# Substitutions in a minibinder against a DUF1499 domain-containing protein

The target is a DUF1499 domain-containing protein from Hahellaceae.

Target sequence: MALGNARRIGNKVGAVASGLGLAAILGGCSGTPPTDLGVDGDRLKPCPDKPNCVNSFAAADDTDHHIAPLAVKQPQEDWQALQALVDKTDNATIVSQNDGYMRVEYKSSLFGFVDDVEFLLVPDAQQIHVRSASRMGYSDLGVNRERIDEIRAALGNYSVSPD

Starting binder sequence: DKDKKDKDKDKLREIIREAFDRTMEEVKELMKDEGNPKFRKRMMKIFEAAQEAIEEEDEFGSAGDFYQALRKIDLEFEKVLKERDKEKKKQ

This is the structural model for those sequences.
Amino acid sequence: MALGNARRIGNKVGAVASGLGLAAILGGCSGTPPTDLGVDGDRLKPCPDKPNCVNSFAAADDTDHHIAPLAVKQPQEDWQALQALVDKTDNATIVSQNDGYMRVEYKSSLFGFVDDVEFLLVPDAQQIHVRSASRMGYSDLGVNRERIDEIRAALGNYSVSPD
Amino acid sequence: DKDKKDKDKDKLREIIREAFDRTMEEVKELMKDEGNPKFRKRMMKIFEAAQEAIEEEDEFGSAGDFYQALRKIDLEFEKVLKERDKEKKKQ
Repeated sequence: MALGNARRIGNKVGAVASGLGLAAILGGCSGTPPTDLGVDGDRLKPCPDKPNCVNSFAAADDTDHHIAPLAVKQPQEDWQALQALVDKTDNATIVSQNDGYMRVEYKSSLFGFVDDVEFLLVPDAQQIHVRSASRMGYSDLGVNRERIDEIRAALGNYSVSPD
Repeated sequence: DKDKKDKDKDKLREIIREAFDRTMEEVKELMKDEGNPKFRKRMMKIFEAAQEAIEEEDEFGSAGDFYQALRKIDLEFEKVLKERDKEKKKQ
């Protein structure tokens, strides 16, 4: 999540990130926070019937919504690594977290569109389950899947070799 | 009331345009610092597309189509930043 850190364009130090003013200025594209997020019966809630949501609990043949969970080797340590990875991501704001659940808001660089991302640690399965969904629009143009894939790659690098 | 609905739509457009203009000044500074003309040209095209979409908002068939167009522009900008960062790491 340090790739393209908008606050550090140019040198990764404190350069103004493209997202710094956008979220504060263009809140009209952020949408209304959903009321139906959270854990339900040890699962994350289903995606709506739109191609703007991925969910690791979705059936594997639901190719629009299904995405693999994040595999972990040491659940508690990898959970903390995920929290640290998200915390240092400039366009991400952790809305709530505990030792097994985390909700994050990701805001886009120009217009402040918000995607809601949830993580649920399932230690016995050695997995972190995920749901990443856009608030507005019909198609997310693949953004939610790409975000999770990038987090999966970064978490692997973080656990075995720091970036 | 159509007159009220049109005034609310015009107010929202003005708010978005003012916020976008401030953000685009920051993007212009980023383009000045970008030494690779490939990325500078792409950032300029994205800037022009965003300004055109906001100025021509009433030509979209619905508010949903307008927001979808804005999201697409947002994604193209983020792709440019990612590709730029990847090329910096190769150097």

Every structure and effect on binding described here is a model's prediction, presumably a reasonable guess, but not a measurement.

## Binder helices 1 and 3 and the target's Ser109–Phe111 loop

The first mutant, Arg22Val, replaced a helix 1 arginine that grazed target Ile25. Predicted binding was essentially unchanged, and the starting design remained the incumbent, the best design so far. The binder moved somewhat and Val22 found no lasting partner, suggesting that the arginine had contributed little.

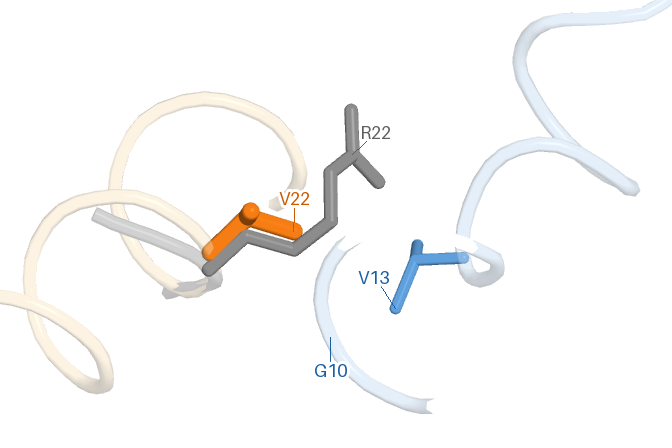
Arg22Val near target Gly10 and Val13, with the old side chain gray, the new one orange and target residues blue. These views use one predicted model apiece and draw its polar contacts as dashes; a bond that most other predictions lack is treated as absent in the text.

Asp74Thr + Glu78Arg changed two acids on helix 3. Asp74 had hydrogen-bonded to target Ser108 and the backbone of Ser109, Leu110 and Phe111, while Glu78 had bonded to the side chain and backbone of target Ser109. By the model, this mutant was far less likely to bind, and it was dropped. It could not be placed on the target with confidence. Carboxylates are good acceptors for backbone NH and serine hydroxyl groups, so removing both probably released the loop.

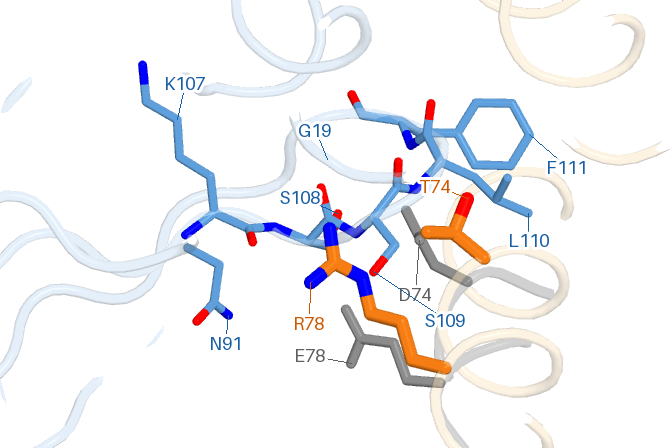
Asp74Thr + Glu78Arg, laid onto the earlier design's pose, with target Ser108 to Phe111.

Thr23Asn altered a helix 1 residue in light contact with target Ile25 and Leu110. Predicted binding was stronger, and the mutant became the incumbent. Asn23 hydrogen-bonded to the backbone of target Leu110, and as the binder resettled, its Val27 met the same leucine while its Ala19 left target Ile25. The amide probably reached a backbone group that the shorter threonine could not.

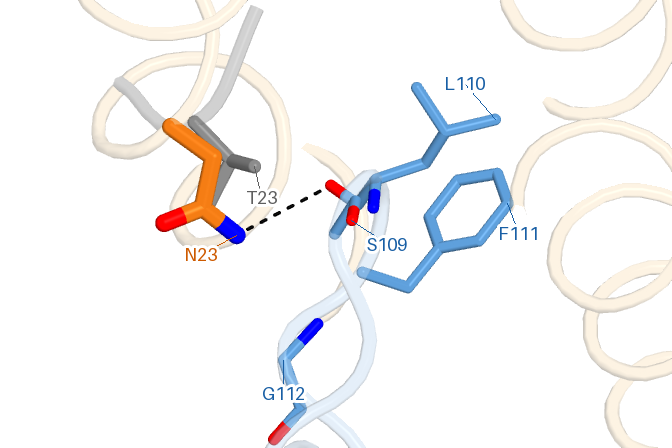
Thr23Asn beside target Ser109, Leu110, Phe111 and Gly112.

Leu81Val shortened a helix 3 side chain that only brushed target Ser109. The substitution was computed to be unfavorable and was not kept. Val81 had no persistent contact, and the binder moved. So faint a contact hardly explains the loss, though valine's lower helix propensity may have contributed.

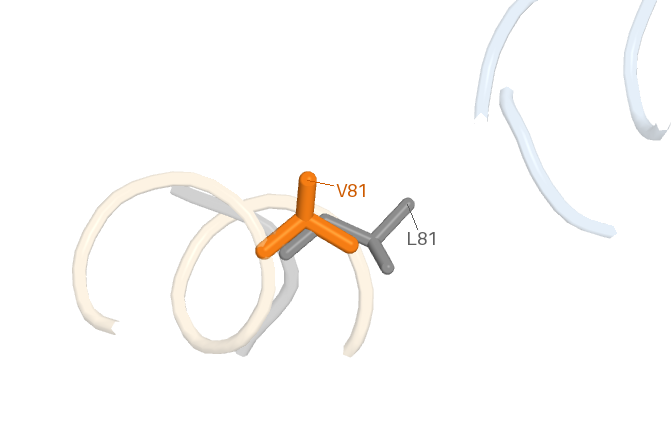
Leu81Val, with no target residue close enough to be drawn.

Glu78Ile removed the carboxylate bonded to target Ser109. Predicted binding weakened, so the incumbent stood. The binder slid, leaving Ile78 without a regular partner. An isoleucine side chain cannot form hydrogen bonds, and this part of the loop appears to want a polar neighbor.

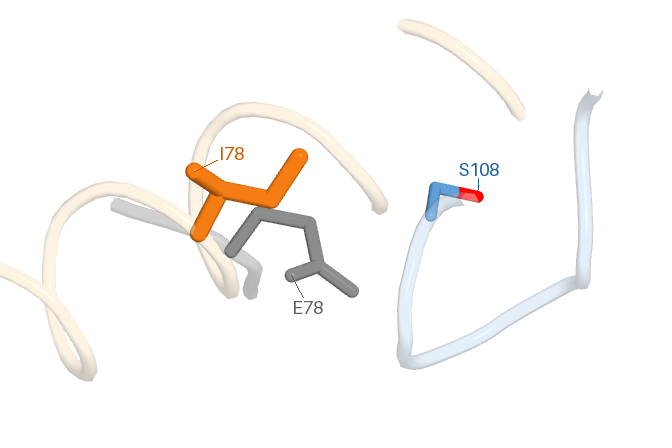
Glu78Ile near target Ser108.

## Helix 3 along target Phe113, the Met136–Leu141 loop and Ser108

In Gly64Glu + Arg71Leu, the glycine had made no regular contact. The arginine had rested on target Phe113, formed a salt bridge with target Asp115 and hydrogen-bonded to target Ser134. The pair was computed to be favorable and joined Asn23 in the incumbent. Glu64 lay against target Gly137 and Tyr138 and bonded to the backbone of Tyr138 and Ser139, while Leu71 nestled among target Phe113, Asp140 and Leu141. The binder's Gln68 left target Ser139, and its Glu78 lost the bond to the side chain of target Ser109. A new backbone grip and added nonpolar contact plausibly outweighed these losses, though neither substitution can be credited alone.

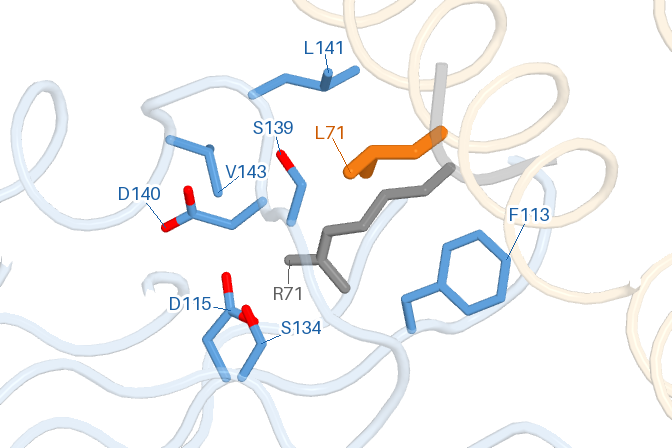
Arg71Leu among target Phe113, Asp115, Ser134, Asp140 and Leu141.

Asp74Val + Lys82Arg replaced the aspartate bonded to target Ser108–Phe111 and a lysine that formed a salt bridge with target Glu150. Predicted binding was much weaker, and the mutant was discarded. Val74 still touched target Leu110 and Phe111 but made no hydrogen bonds, and Arg82 did not keep the salt bridge. The binder's Gln68 and Glu78 recovered their earlier bonds, evidently without compensating. Both mutants lacking Asp74 fared very poorly, which points to its importance, although each carried a second substitution.

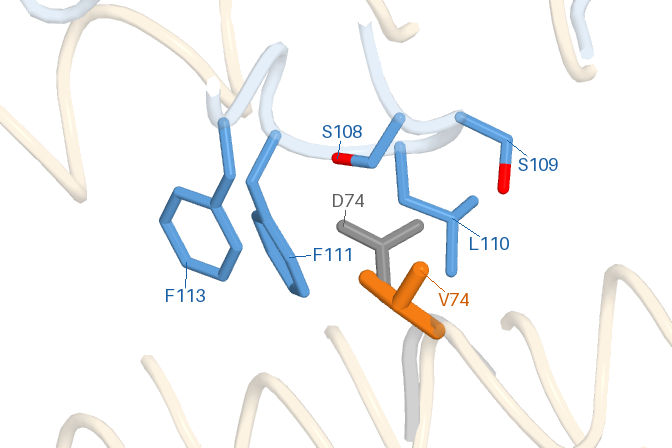
Asp74Val against target Ser108, Ser109, Leu110, Phe111 and Phe113.

Leu71Tyr + Leu81Gln exchanged the leucine lying on target Phe113, Asp140 and Leu141 and the one skimming target Ser109. The model judged this mutant less likely to bind, and both leucines stayed. Tyr71 bonded to target Asp115 and Ser134, and Gln81 to target Ser109. However, position 71 lost target Leu141, the binder's Ile16 left target Phe113, and its Glu64 let go of target Ser139. Exposed hydrogen bonds compete with water and may not have repaid what was displaced.

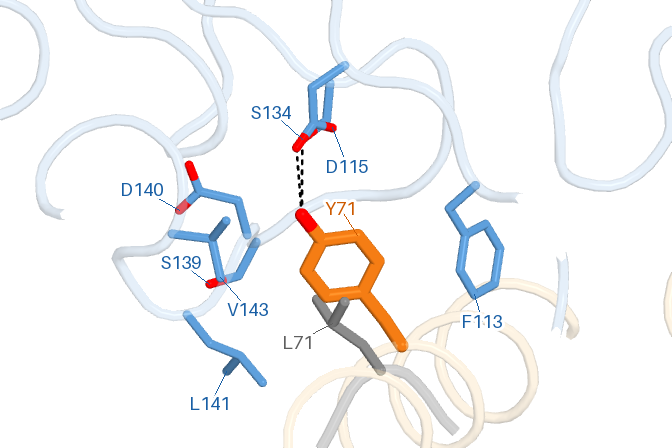
Leu71Tyr among target Phe113, Asp115, Ser134, Asp140 and Leu141.

Glu64Lys reversed the charge of the residue bonded to the backbone of target Tyr138 and Ser139. It was computed to be strongly unfavorable and was rejected. Lys64 had no stable partner, and the binder adopted a different pose. A lysine side chain donates hydrogen bonds rather than accepting them, so it probably could not take over the glutamate's hold on this loop.

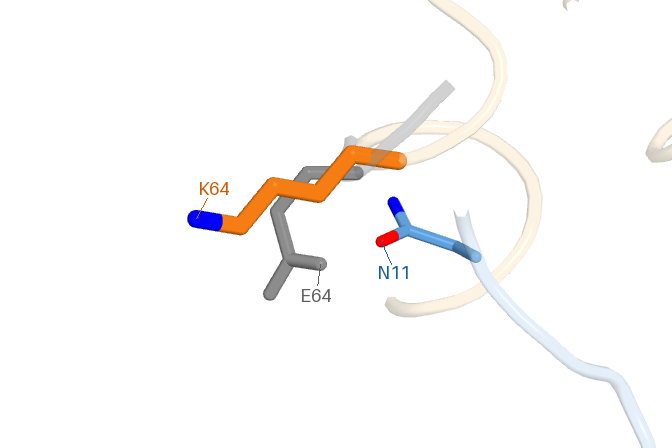
Glu64Lys near target Asn11, with the old binder laid onto the new pose.

## Helices 1 and 2, target Leu110–Phe113 and the interface rim

Ala50Pro + Ile54Leu changed two helix 2 residues that lay against target Phe111. Predicted binding fell sharply, leaving the incumbent in place. Pro50 only skimmed the ring and Leu54 lost steady contact with it. The binder's Ile16 also left target Phe111, and its Phe20 left target Leu110. Proline may have distorted the helix and the pocket around the phenylalanine, but the leucine could share responsibility.

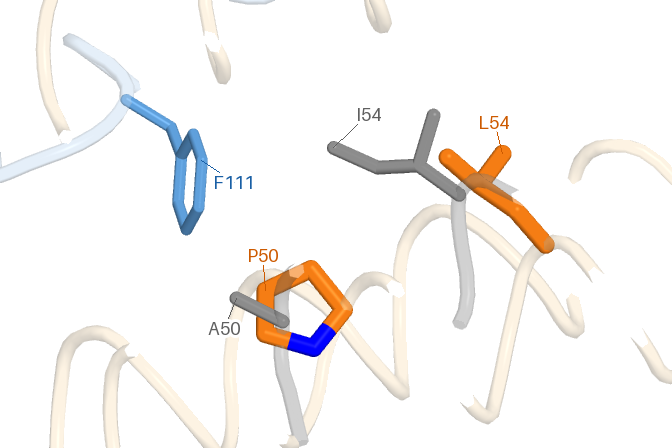
Ala50Pro + Ile54Leu beside target Phe111.

Lys11Ala trimmed a helix 1 residue that had no consistent target contact. The mutant was about as likely to bind, by the model, and was not adopted. Ala11 was equally unengaged, as expected outside the interface. Elsewhere, the binder's Asp85 came near the like-charged target Asp90 without evident cost.

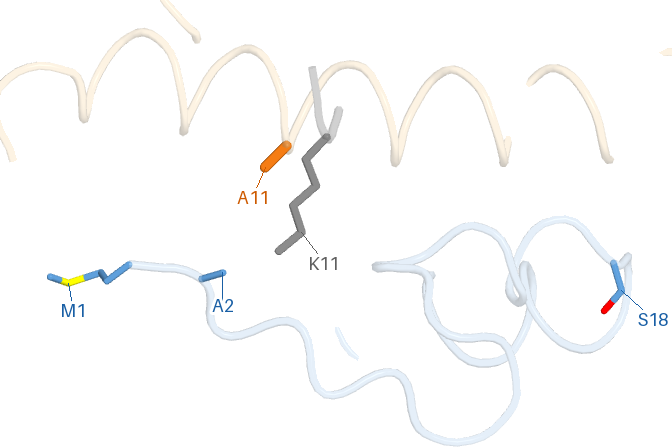
Lys11Ala with target Met1, Ala2 and Ser18.

Arg22Leu revisited the arginine, which in this incumbent grazed target Cys29. This time predicted binding was weaker, and the arginine stayed. Leu22 met target Leu26, but the binder moved, its Ile16 trading target Phe111 for Cys29 and its Leu71 leaving target Phe113. Valine had been neutral here in the starting design, so the cost more likely came from this rearrangement than from nonpolar character itself.

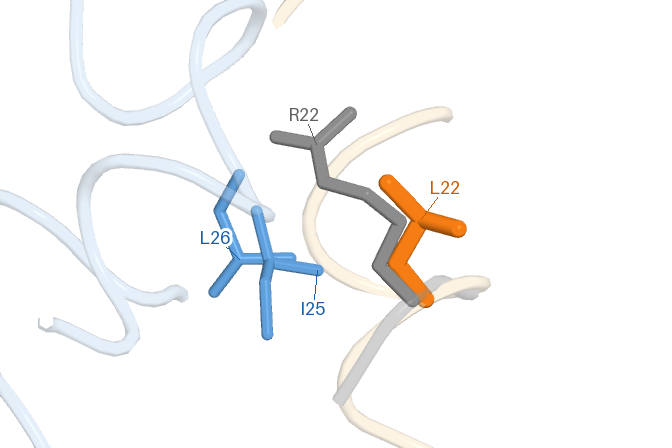
Arg22Leu near target Ile25 and Leu26.

Val27Ala + Lys72Arg altered the binder residues resting on target Leu110 and Leu141, respectively. The combination was computed to be unfavorable and was set aside. Arg72 preserved its contact, whereas Ala27 scarcely reached target Leu110, which the binder's Phe20 also left. Thinner nonpolar cover over that leucine is the likelier cause, although the substitutions were not tested separately.

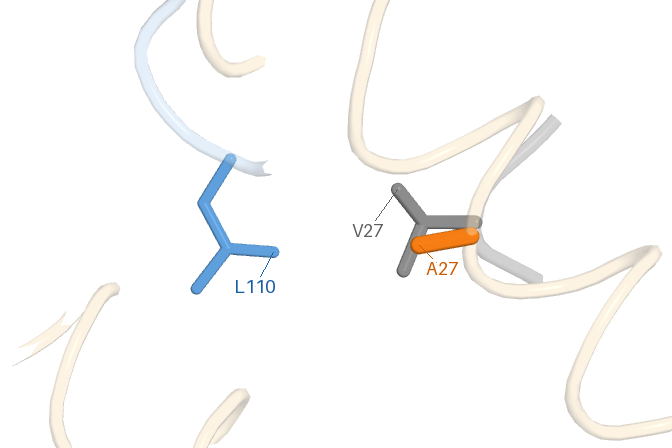
Val27Ala next to target Leu110.

Glu18Trp put a large ring at a helix 1 position without a regular target partner. The model rated the mutant less likely to bind, and it was not carried forward. Trp18 found no partner either, while the binder's Ile16 exchanged target Phe111 and Phe113 for Cys29 and its Phe20 lost target Leu110. Those losses may account for the result, but how the tryptophan caused them is unclear.

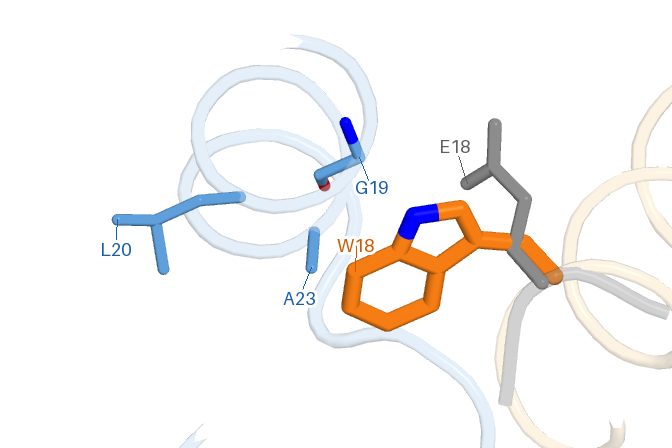
Glu18Trp near target Gly19, Leu20 and Ala23.

Ile54Val removed a methyl group from a side chain touching target Phe111. Predicted binding held about level, and the incumbent kept its isoleucine. Val54 still reached the ring, so a slightly smaller β-branched residue seems sufficient.

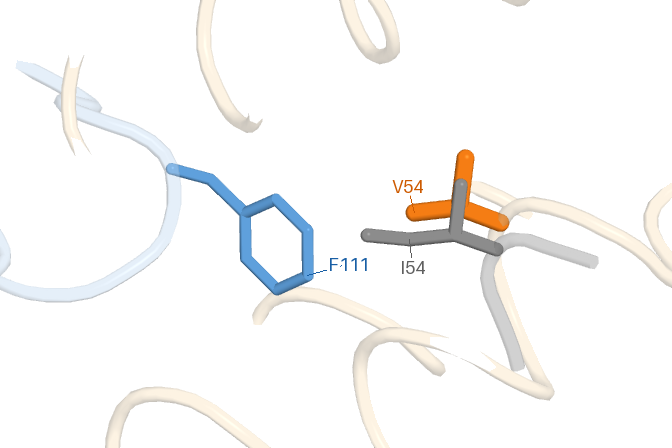
Ile54Val against target Phe111.

Arg22Glu + Leu70Met replaced the arginine at the edge of target Cys29 and a helix 3 leucine lying on target Phe111 and Phe113. Predicted binding strengthened, making this mutant the incumbent. Glu22 had no lasting contact, and Met70 retained both phenylalanines. In the adjusted pose, the binder's Ile16 gained target Cys29, Ala19 gained target Phe111 and Gln68 gained target Leu141, while its Ile73 left target Phe111. Flexible methionine may have let the helices settle around the rings, but an indirect effect of Glu22 is also possible.

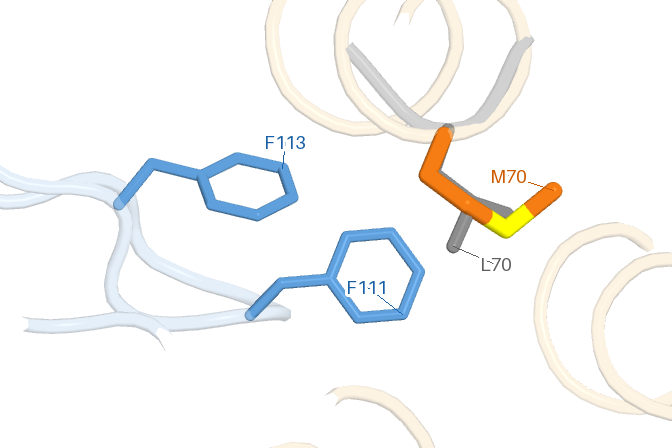
Leu70Met against target Phe111 and Phe113.

## The interface as a whole

The best design carried Arg22Glu + Thr23Asn + Gly64Glu + Leu70Met + Arg71Leu. By the model, it was far more likely to bind than the starting design, and its interface was predicted with confidence.

Final binder sequence: DKDKKDKDKDKLREIIREAFDENMEEVKELMKDEGNPKFRKRMMKIFEAAQEAIEEEDEFGSAEDFYQAMLKIDLEFEKVLKERDKEKKKQ

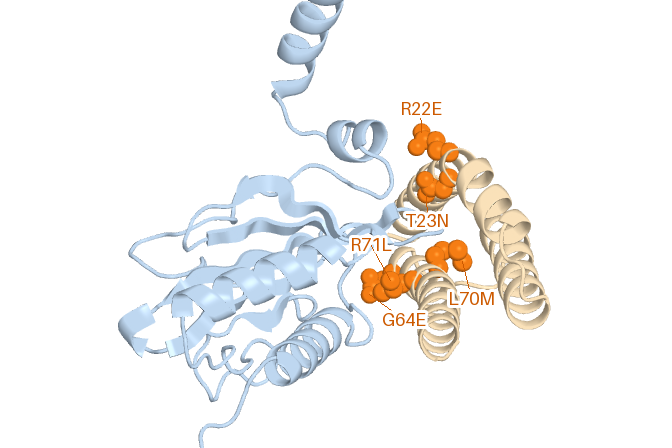
The final complex, with the target pale blue, the binder pale orange and side chains that differ from the start as orange spheres.

The predictions favored a nonpolar enclosure for target Leu110, Phe111 and Phe113, built from the binder's Ile16, Ala19, Phe20, Val27, Ala50, Ile54, Tyr67, Met70 and Phe77. Valine served equally well at binder position 54. Leucines at binder positions 71 and 75 extended this surface over target Leu141.

Around it, the predictions favored side chains that hydrogen-bond to the target's loop backbones: the acids Asp74 and Glu78 and the amide Asn23 for target Ser109–Phe111, and the acid Glu64 for target Tyr138 and Ser139. The binder's Lys82 supplied a salt bridge to target Glu150, though it was never tested alone.

The predictions disfavored a positive charge at binder position 64, isoleucine at 78, valine at 81, and added hydrophobic bulk at 18 or leucine at 22. On the less direct evidence of paired substitutions, they also argued against removing Asp74, shrinking Val27, putting tyrosine at 71 or placing proline in helix 2. New contacts at the rim tended not to pay when they came with a looser hold on the target's two phenylalanines.